Edits to a minibinder against bacterial anaerobic ribonucleoside triphosphate reductase

The target was a bacterial anaerobic ribonucleoside triphosphate reductase.

Target sequence: MTPHVMKRDGCKVPFKSERINEAILRAAKAAGVDDADYCATVAEVVSQQMQGRAQVDISEIQTAVENQLMSGPYKQLARAYIEYRHDRDSQREKRGRLNQEISRPG

Starting binder sequence: MSEKEFFRAFRKALNEVLEGKLSKKEIKKAAKSLEKKAKKVSPRYYRIMREVRKIVSKKGIVFEALRFLRRNGMLKALLAQ

Predicted complex (target, then binder):
Amino acid sequence: MTPHVMKRDGCKVPFKSERINEAILRAAKAAGVDDADYCATVAEVVSQQMQGRAQVDISEIQTAVENQLMSGPYKQLARAYIEYRHDRDSQREKRGRLNQEISRPG
Amino acid sequence: MSEKEFFRAFRKALNEVLEGKLSKKEIKKAAKSLEKKAKKVSPRYYRIMREVRKIVSKKGIVFEALRFLRRNGMLKALLAQ
């Protein structure tokens, strides 16, 4: 019924629209966009796009969010969301590159 | 027309809009079609889809239609299908 999300580290977590909403709200705060109703709408829309899937990769969800935000009225929010993901990837790459990822549960 | 059939049509149209498959003209046509179908199901669904048709008839406001649908519980109802 509820799809599971496959993260890059191989861990599976239940799909929750609330987590999508929280990520969008974080980007909205960074972009100075005060429209929680819009953020929640995007989260529910992306959740609808994932229906019928038993499992969804995290990258598919992130791409769907980016596409929705880029087609919406707050381009600065879309940019902030994409940049936040990029910054996370960059920081992860630096930390794990030479110092071997310490085994950690996913 | 059953409530189930209405929500199937609604999901199909919504997915096509979100995937960028429909032109502005096609989106307006889909909204009109859903309004007519909703009229056969319930007065509440009819009122909601009538407002959606009005919203999508104005340029650059697809997200306003989505916001209106969410505000009226229609996205949650669709997910519950």

All structures and effects on binding were predicted by computation, not measured.

1. The first trial made F63M and L66A in helix 4 of the binder, where Phe63 rested against the target's Tyr38 and Leu66 against its Val45. The modelled interaction became stronger, and this design became the current lead. Met63 lay against both Tyr38 and Thr41 of the target, while Ala66 only grazed Thr41 and Val45. The binder's Arg67 also reached Thr41, and its Lys76 formed a salt bridge with target Glu44. Less bulk may have let the helix settle closer, although neither edit was tested alone.

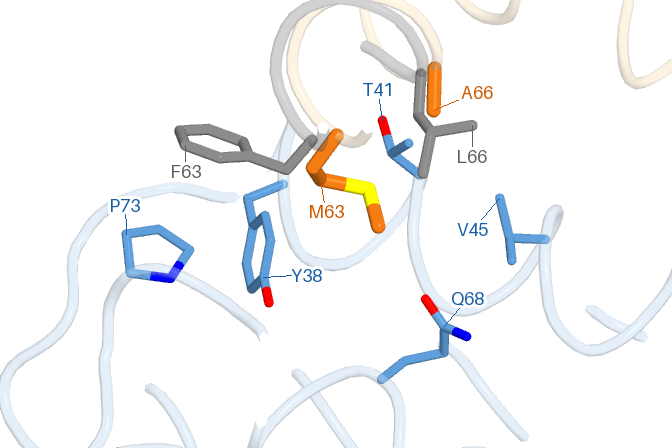
F63M and L66A, with old side chains in gray, new ones in orange and target residues, including Tyr38, Thr41 and Val45, in blue. Each close-up shows one of several predicted models, with close polar atoms joined by dashes; a bond that most other predictions lack is treated as absent in the text.

2. R67M and L78V replaced an arginine that formed salt bridges with target Asp35 and Asp37 and a leucine that touched target Gln48. The modelled interaction was far weaker than in the current lead, and the binder could not be placed reliably. Methionine cannot pair with carboxylates, which offered a likely explanation, though the shorter valine may also have contributed.

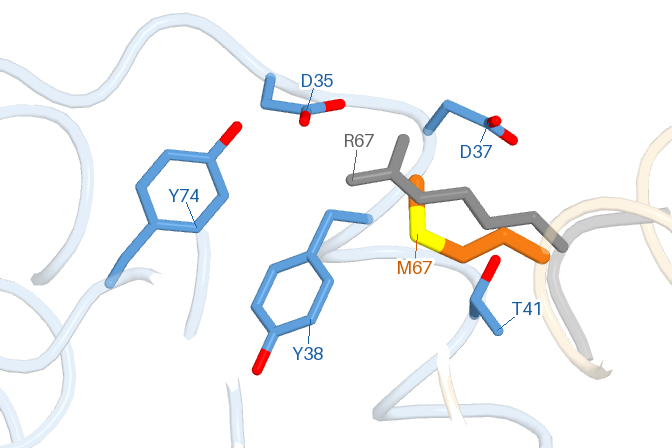
R67M beside target Asp35, Asp37, Tyr38 and Thr41.

3. R11Q was combined with Q81L. Binder Arg11, in helix 1, leaned on target Gln48, whereas the terminal Gln81 had no lasting partner on the target. Together the edits greatly weakened the modelled interaction and left the binding geometry uncertain. Loss of the long, charged arginine seemed the likelier cause, since it was the residue at the interface.

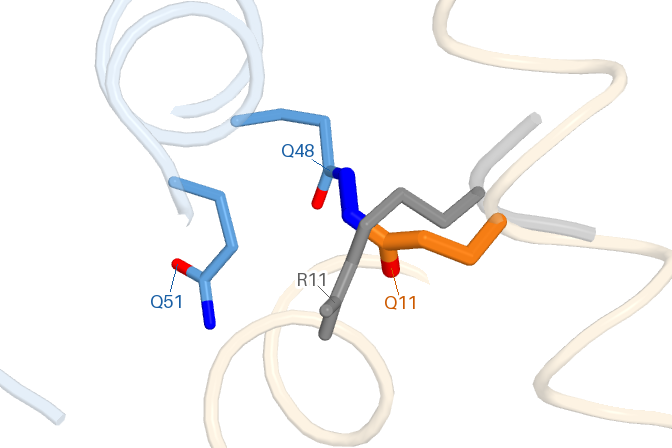
R11Q with target Gln48 and Gln51.

4. The single edit N15D altered a helix 1 asparagine that only brushed target Gln48 and Gln49. A much weaker modelled interaction followed, with no dependable arrangement of the chains. Aspartate is about the size of asparagine but carries a negative charge and lacks its hydrogen-bond donor. Both differences could be unfavorable beside these glutamines, on a target face that was already acidic.

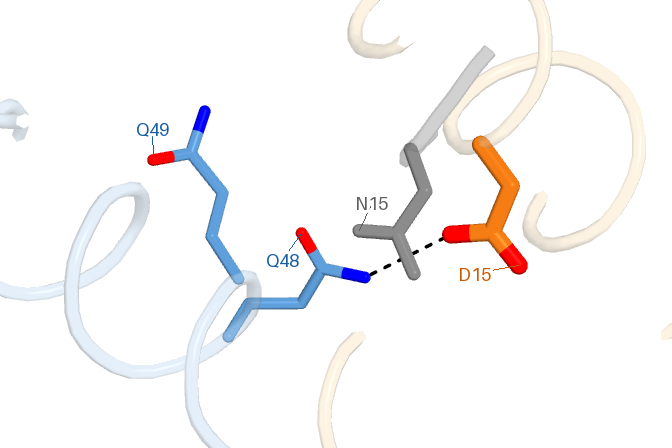
N15D next to target Gln48 and Gln49.

5. N15D was then paired with R70K. In helix 4, Arg70 made a salt bridge with target Asp37, hydrogen-bonded to Thr41 and lay along Ala40, Thr41 and Glu44. The modelled interaction again weakened sharply, and no new contacts could be assigned. Lysine keeps the charge without arginine's broad hydrogen-bonding group, but its cost could not be judged because N15D alone had already caused a large loss.

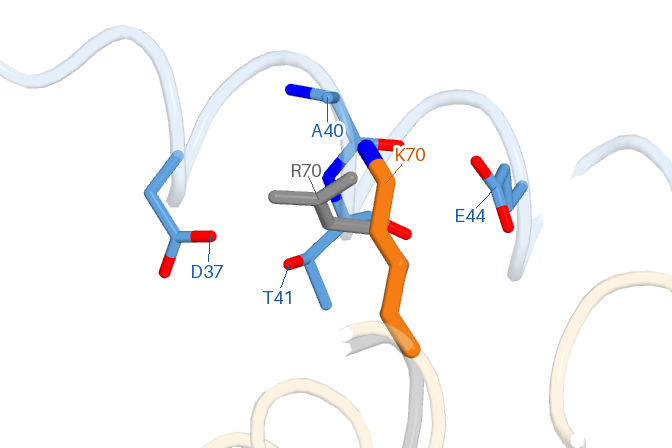
R70K overlaid on the earlier design's pose, with target Asp37, Ala40, Thr41 and Glu44.

6. L18T put a small polar residue in helix 1, in place of a leucine that contacted target Val45 and Gln49. This strengthened the modelled interaction, and the edit joined the current lead. Thr18 still touched Val45 and now hydrogen-bonded to Gln49. Nearby, binder Asn15 gained a hydrogen bond to the backbone of target Gln48 and a contact with Gln49, and binder Arg11 reached target Gln51. Threonine probably suited this mixed surface by offering a methyl group to the valine and a hydroxyl to the glutamine.

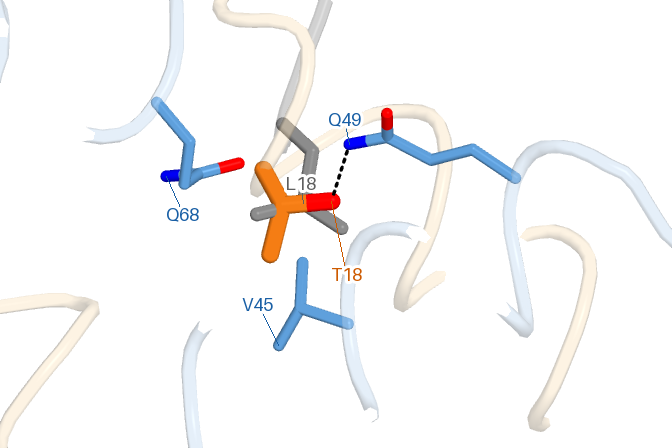
L18T among target Val45, Gln49 and Gln68.

7. R67P exchanged the helix 4 arginine that paired with target Asp35 and Asp37 and rested on Tyr38 and Thr41. The modelled interaction became far weaker, and the prediction gave no trustworthy complex. Proline removes the charge and also interrupts helical hydrogen bonding, so lost salt bridges, a distorted helix or both could have been responsible.

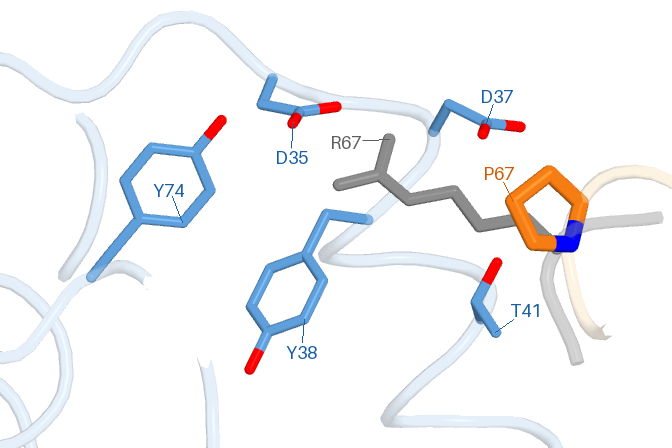
R67P laid onto the earlier design's pose, near target Asp35, Asp37, Tyr38 and Thr41.

8. I48T changed an isoleucine in binder helix 3 that made no consistent contact with the target. The result was a far weaker modelled interaction and an unresolved placement. Interface contacts did not explain this; the smaller, polar threonine may have disturbed the binder's own hydrophobic packing.

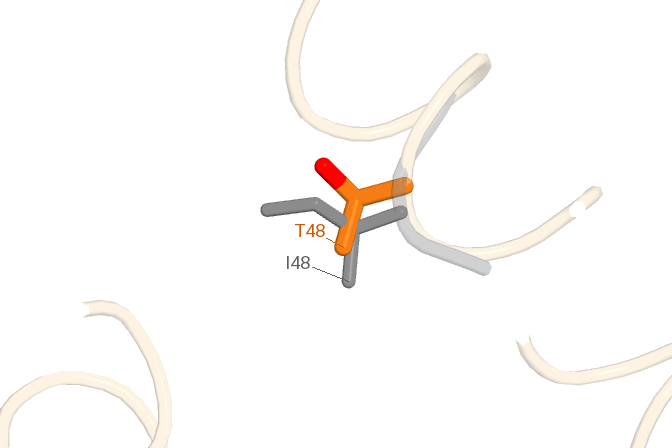
I48T on the earlier design's pose, with no target residue near enough to draw.

9. K29R and L79I came together. Lys29, in helix 2, had no regular target partner, while Leu79, in helix 5, touched target Ser47, Gln48 and Gln51. The modelled interaction grew stronger, and both edits were carried forward. Arg29 likewise found no partner, whereas Ile79 kept Ser47 and Gln48 and traded Gln51 for Glu44. Binder Asn15 moved its hydrogen bond from the backbone of Gln48 to the side chain, binder Arg11 lost a hydrogen bond to that residue, and binder Glu19 drew back from target Gln49. Isoleucine may have fitted the target helix better, but a contribution from K29R could not be excluded.

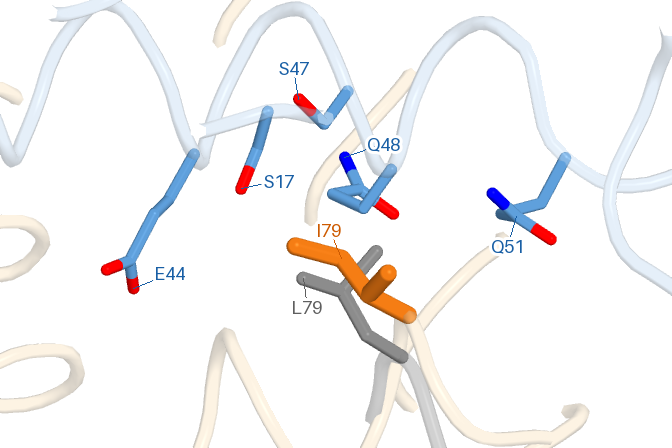
L79I with target Glu44, Ser47, Gln48 and Gln51.

10. E3K and S42M altered helix 1 and a loop of the binder, at positions that did not steadily engage the target. Relative to the current lead, the modelled interaction was much weaker, with no reliable docking. The contacts offered no explanation. Reversing a charge or placing a larger, nonpolar residue in the loop might have unsettled the fold.

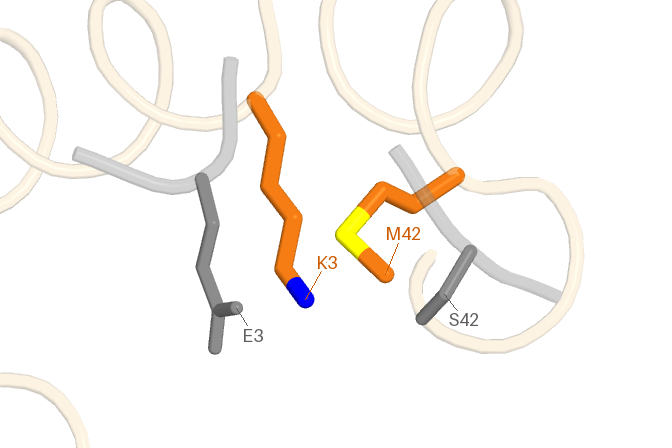
E3K and S42M, with no target residue within drawing range.

11. M63L and K76R were chemically conservative edits to a methionine lying on target Tyr38 and Thr41 and a helix 5 lysine paired with target Glu44. They weakened the modelled interaction severely, leaving the new contacts undefined. Side-chain shape may have mattered at either site, since leucine is branched where methionine is slender and flexible, and arginine ends in a bulkier group than lysine.

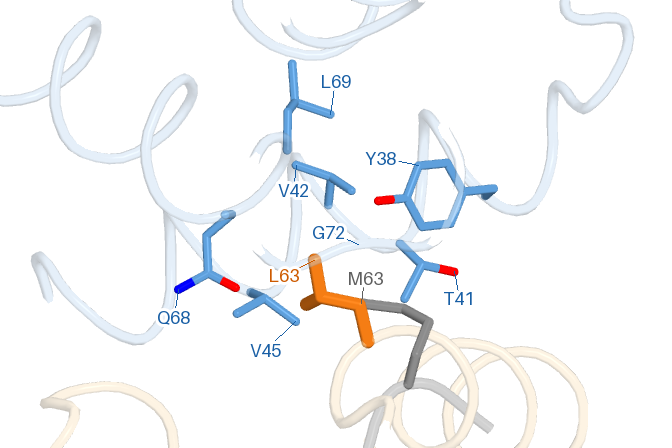
M63L and the surrounding target residues, including Tyr38, Thr41, Val42 and Val45.

12. L14R and L78I replaced leucines in helices 1 and 5 that both bore on target Gln48. The modelled interaction proved far weaker, and the binder's position became doubtful. Arginine may have forced a charge into a closely packed site, or isoleucine's branching near the backbone may have spoiled the fit. The latter would agree with the trial containing L78V, although neither edit at that position was isolated.

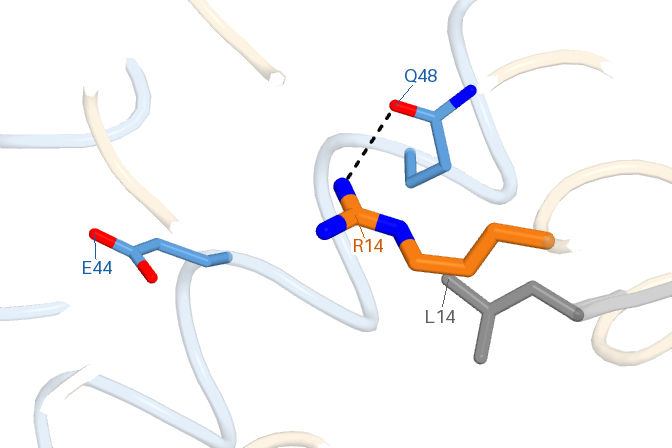
L14R near target Glu44 and Gln48.

13. V52A trimmed a helix 3 valine that had no persistent contact with the target. On its own, this made the modelled interaction much weaker and the complex ill defined. No lost target contact accounted for it. As with I48T, the result suggested that hydrophobic bulk in helix 3 helped support the binding helices.

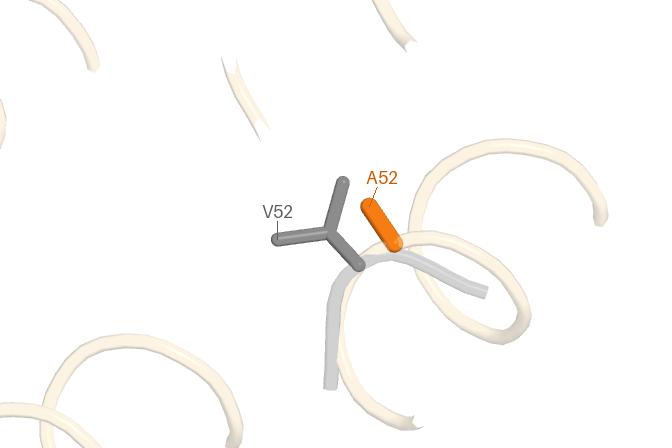
V52A superposed on the earlier design's pose, with no target residue close enough to show.

14. L75A and K76S shortened neighboring helix 5 residues that met target Glu44, the leucine through packing and the lysine through a salt bridge. A large weakening of the modelled interaction resulted, without a credible bound arrangement. Alanine and serine were probably too short to cover the glutamate, and serine could not complement its charge, but their separate effects remained unknown.

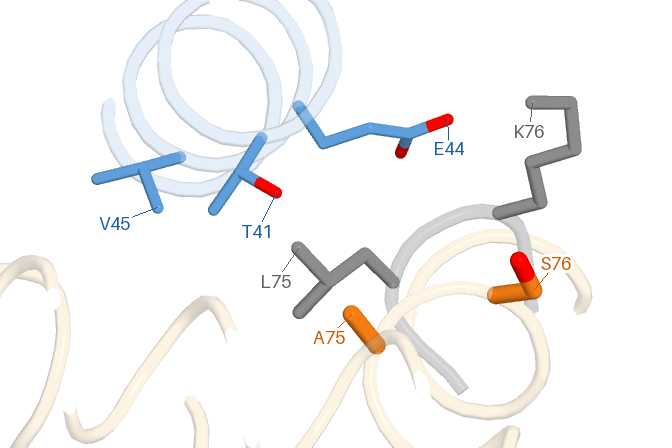
L75A and K76S facing target Thr41, Glu44 and Val45.

15. R11N was tried with A66I. In the current lead, Arg11 rested on target Gln51, and Ala66 lightly touched target Thr41 and Val45. The modelled interaction was greatly weakened, and the chains adopted no convincing orientation. Asparagine may have lacked arginine's reach, or isoleucine may have restored unwelcome bulk at a position that had been trimmed in the first trial.

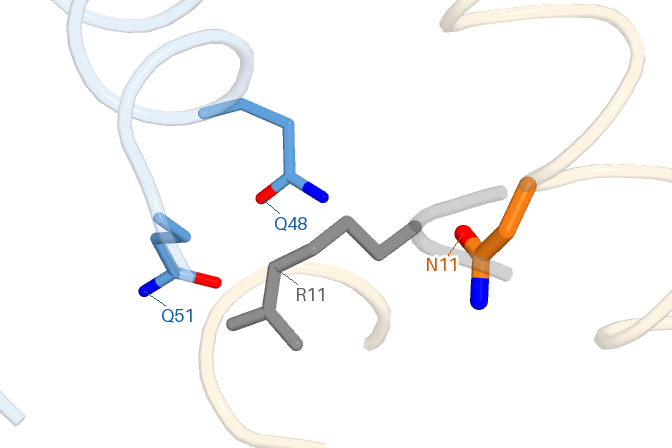
R11N alongside target Gln48 and Gln51.

16. R11E and R67H replaced the arginine on target Gln51 and the arginine bridging target Asp35 and Asp37. Here too the modelled interaction became far weaker, and contacts could not be read with confidence. Glutamate reverses the charge, and histidine is shorter and mostly neutral, so the pair probably reduced the binder's attraction to this acidic face.

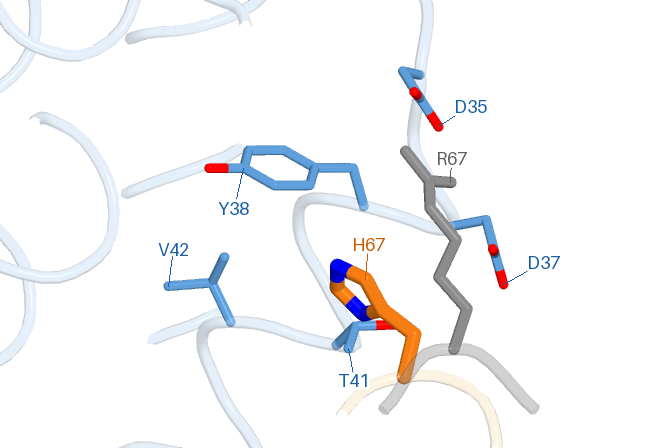
R67H placed on the earlier design's pose, with target Asp35, Asp37, Tyr38 and Thr41.

17. V17A and E19N both lay in helix 1, where Val17 had no sustained target contact and Glu19 only skimmed target Gln49. The modelled interaction came out stronger, and both edits entered the current lead. Ala17 stayed off the target, while Asn19 lightly touched Gln49 and Gln68. Such faint contacts explained little. Removing a negative charge may have helped, consistent with the loss when N15D added one, but V17A could also have played a part.

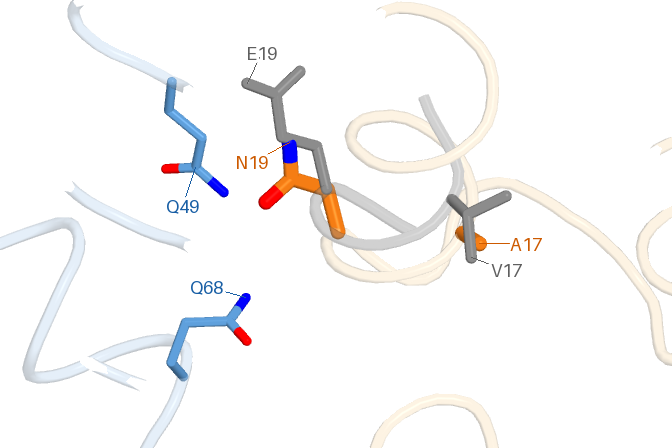
E19N and V17A with target Gln49 and Gln68.

18. N15L and K76H replaced an asparagine that hydrogen-bonded to target Gln48 and touched Gln49, and the lysine paired with target Glu44. The modelled interaction was much weaker, so neither edit was kept. Leu15 lay against both glutamines without the hydrogen bond, and His76 scarcely reached Glu44. Binder Arg11 gained a hydrogen bond to Gln48 and Met63 a contact with target Val42, but binder Leu14, Arg67 and Ile79 lost their packing on target Gln48, Thr41 and Ser47, respectively. The added contacts apparently could not make up for the lost polar pairings and packing.

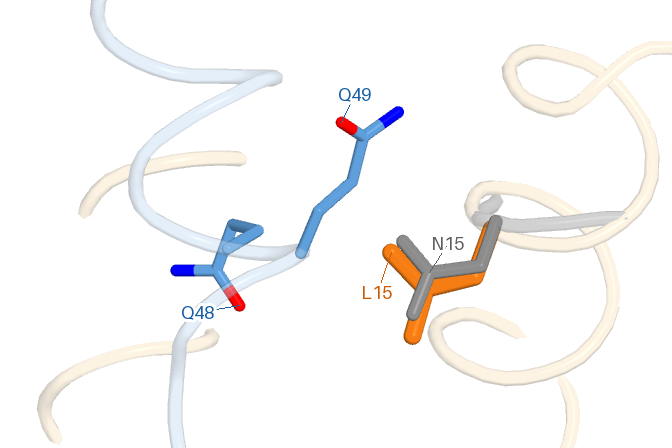
N15L beside target Gln48 and Gln49.

The best design overall came from trial 17 and carried V17A, L18T, E19N, K29R, F63M, L66A and L79I. Its modelled interaction was far stronger than that of the starting binder, and its interface was predicted with confidence.

Final binder sequence: MSEKEFFRAFRKALNEATNGKLSKKEIKRAAKSLEKKAKKVSPRYYRIMREVRKIVSKKGIVMEAARFLRRNGMLKALIAQ

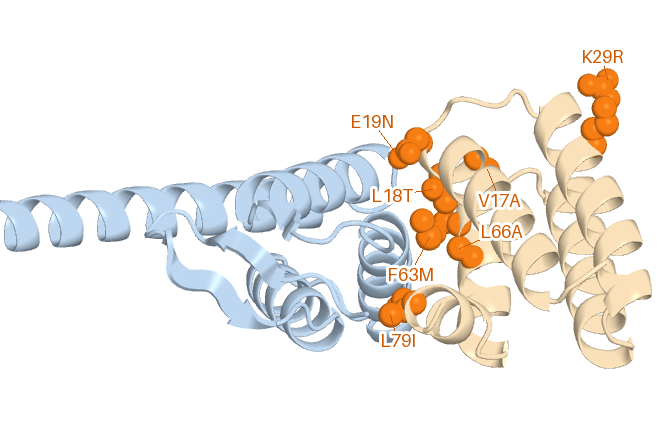
The final complex, with the target in pale blue, the binder in pale orange and side chains that differ from the start as orange spheres.

Taken together, the predictions favored long, positively charged side chains opposite the target's acidic residues. Binder Arg67 paired with Asp35 and Asp37, Arg70 and Arg71 with Asp37, and Lys76 with Glu44. Beside this patch, they favored a flexible methionine at binder position 63, over target Tyr38 and Thr41, together with a small alanine at 66. Binder Leu14, Leu75, Leu78 and Ile79 supplied nonpolar packing around target Glu44, Ser47 and Gln48.

Along the target's glutamines, the predictions favored hydrogen-bonding side chains, with Arg11 and Asn15 of the binder both bonded to target Gln48. Threonine at binder position 18 was the only gain traced to a single edit, and in the final complex it rested on target Val45 while its backbone hydrogen-bonded to Gln68. The clearest changes to avoid were aspartate at binder position 15, proline at 67 and loss of hydrophobic bulk at Ile48 or Val52 in helix 3. Every variant that replaced binder Arg11, Lys76 or Leu78 was also predicted to bind far more weakly, although each carried a second edit that may have been responsible.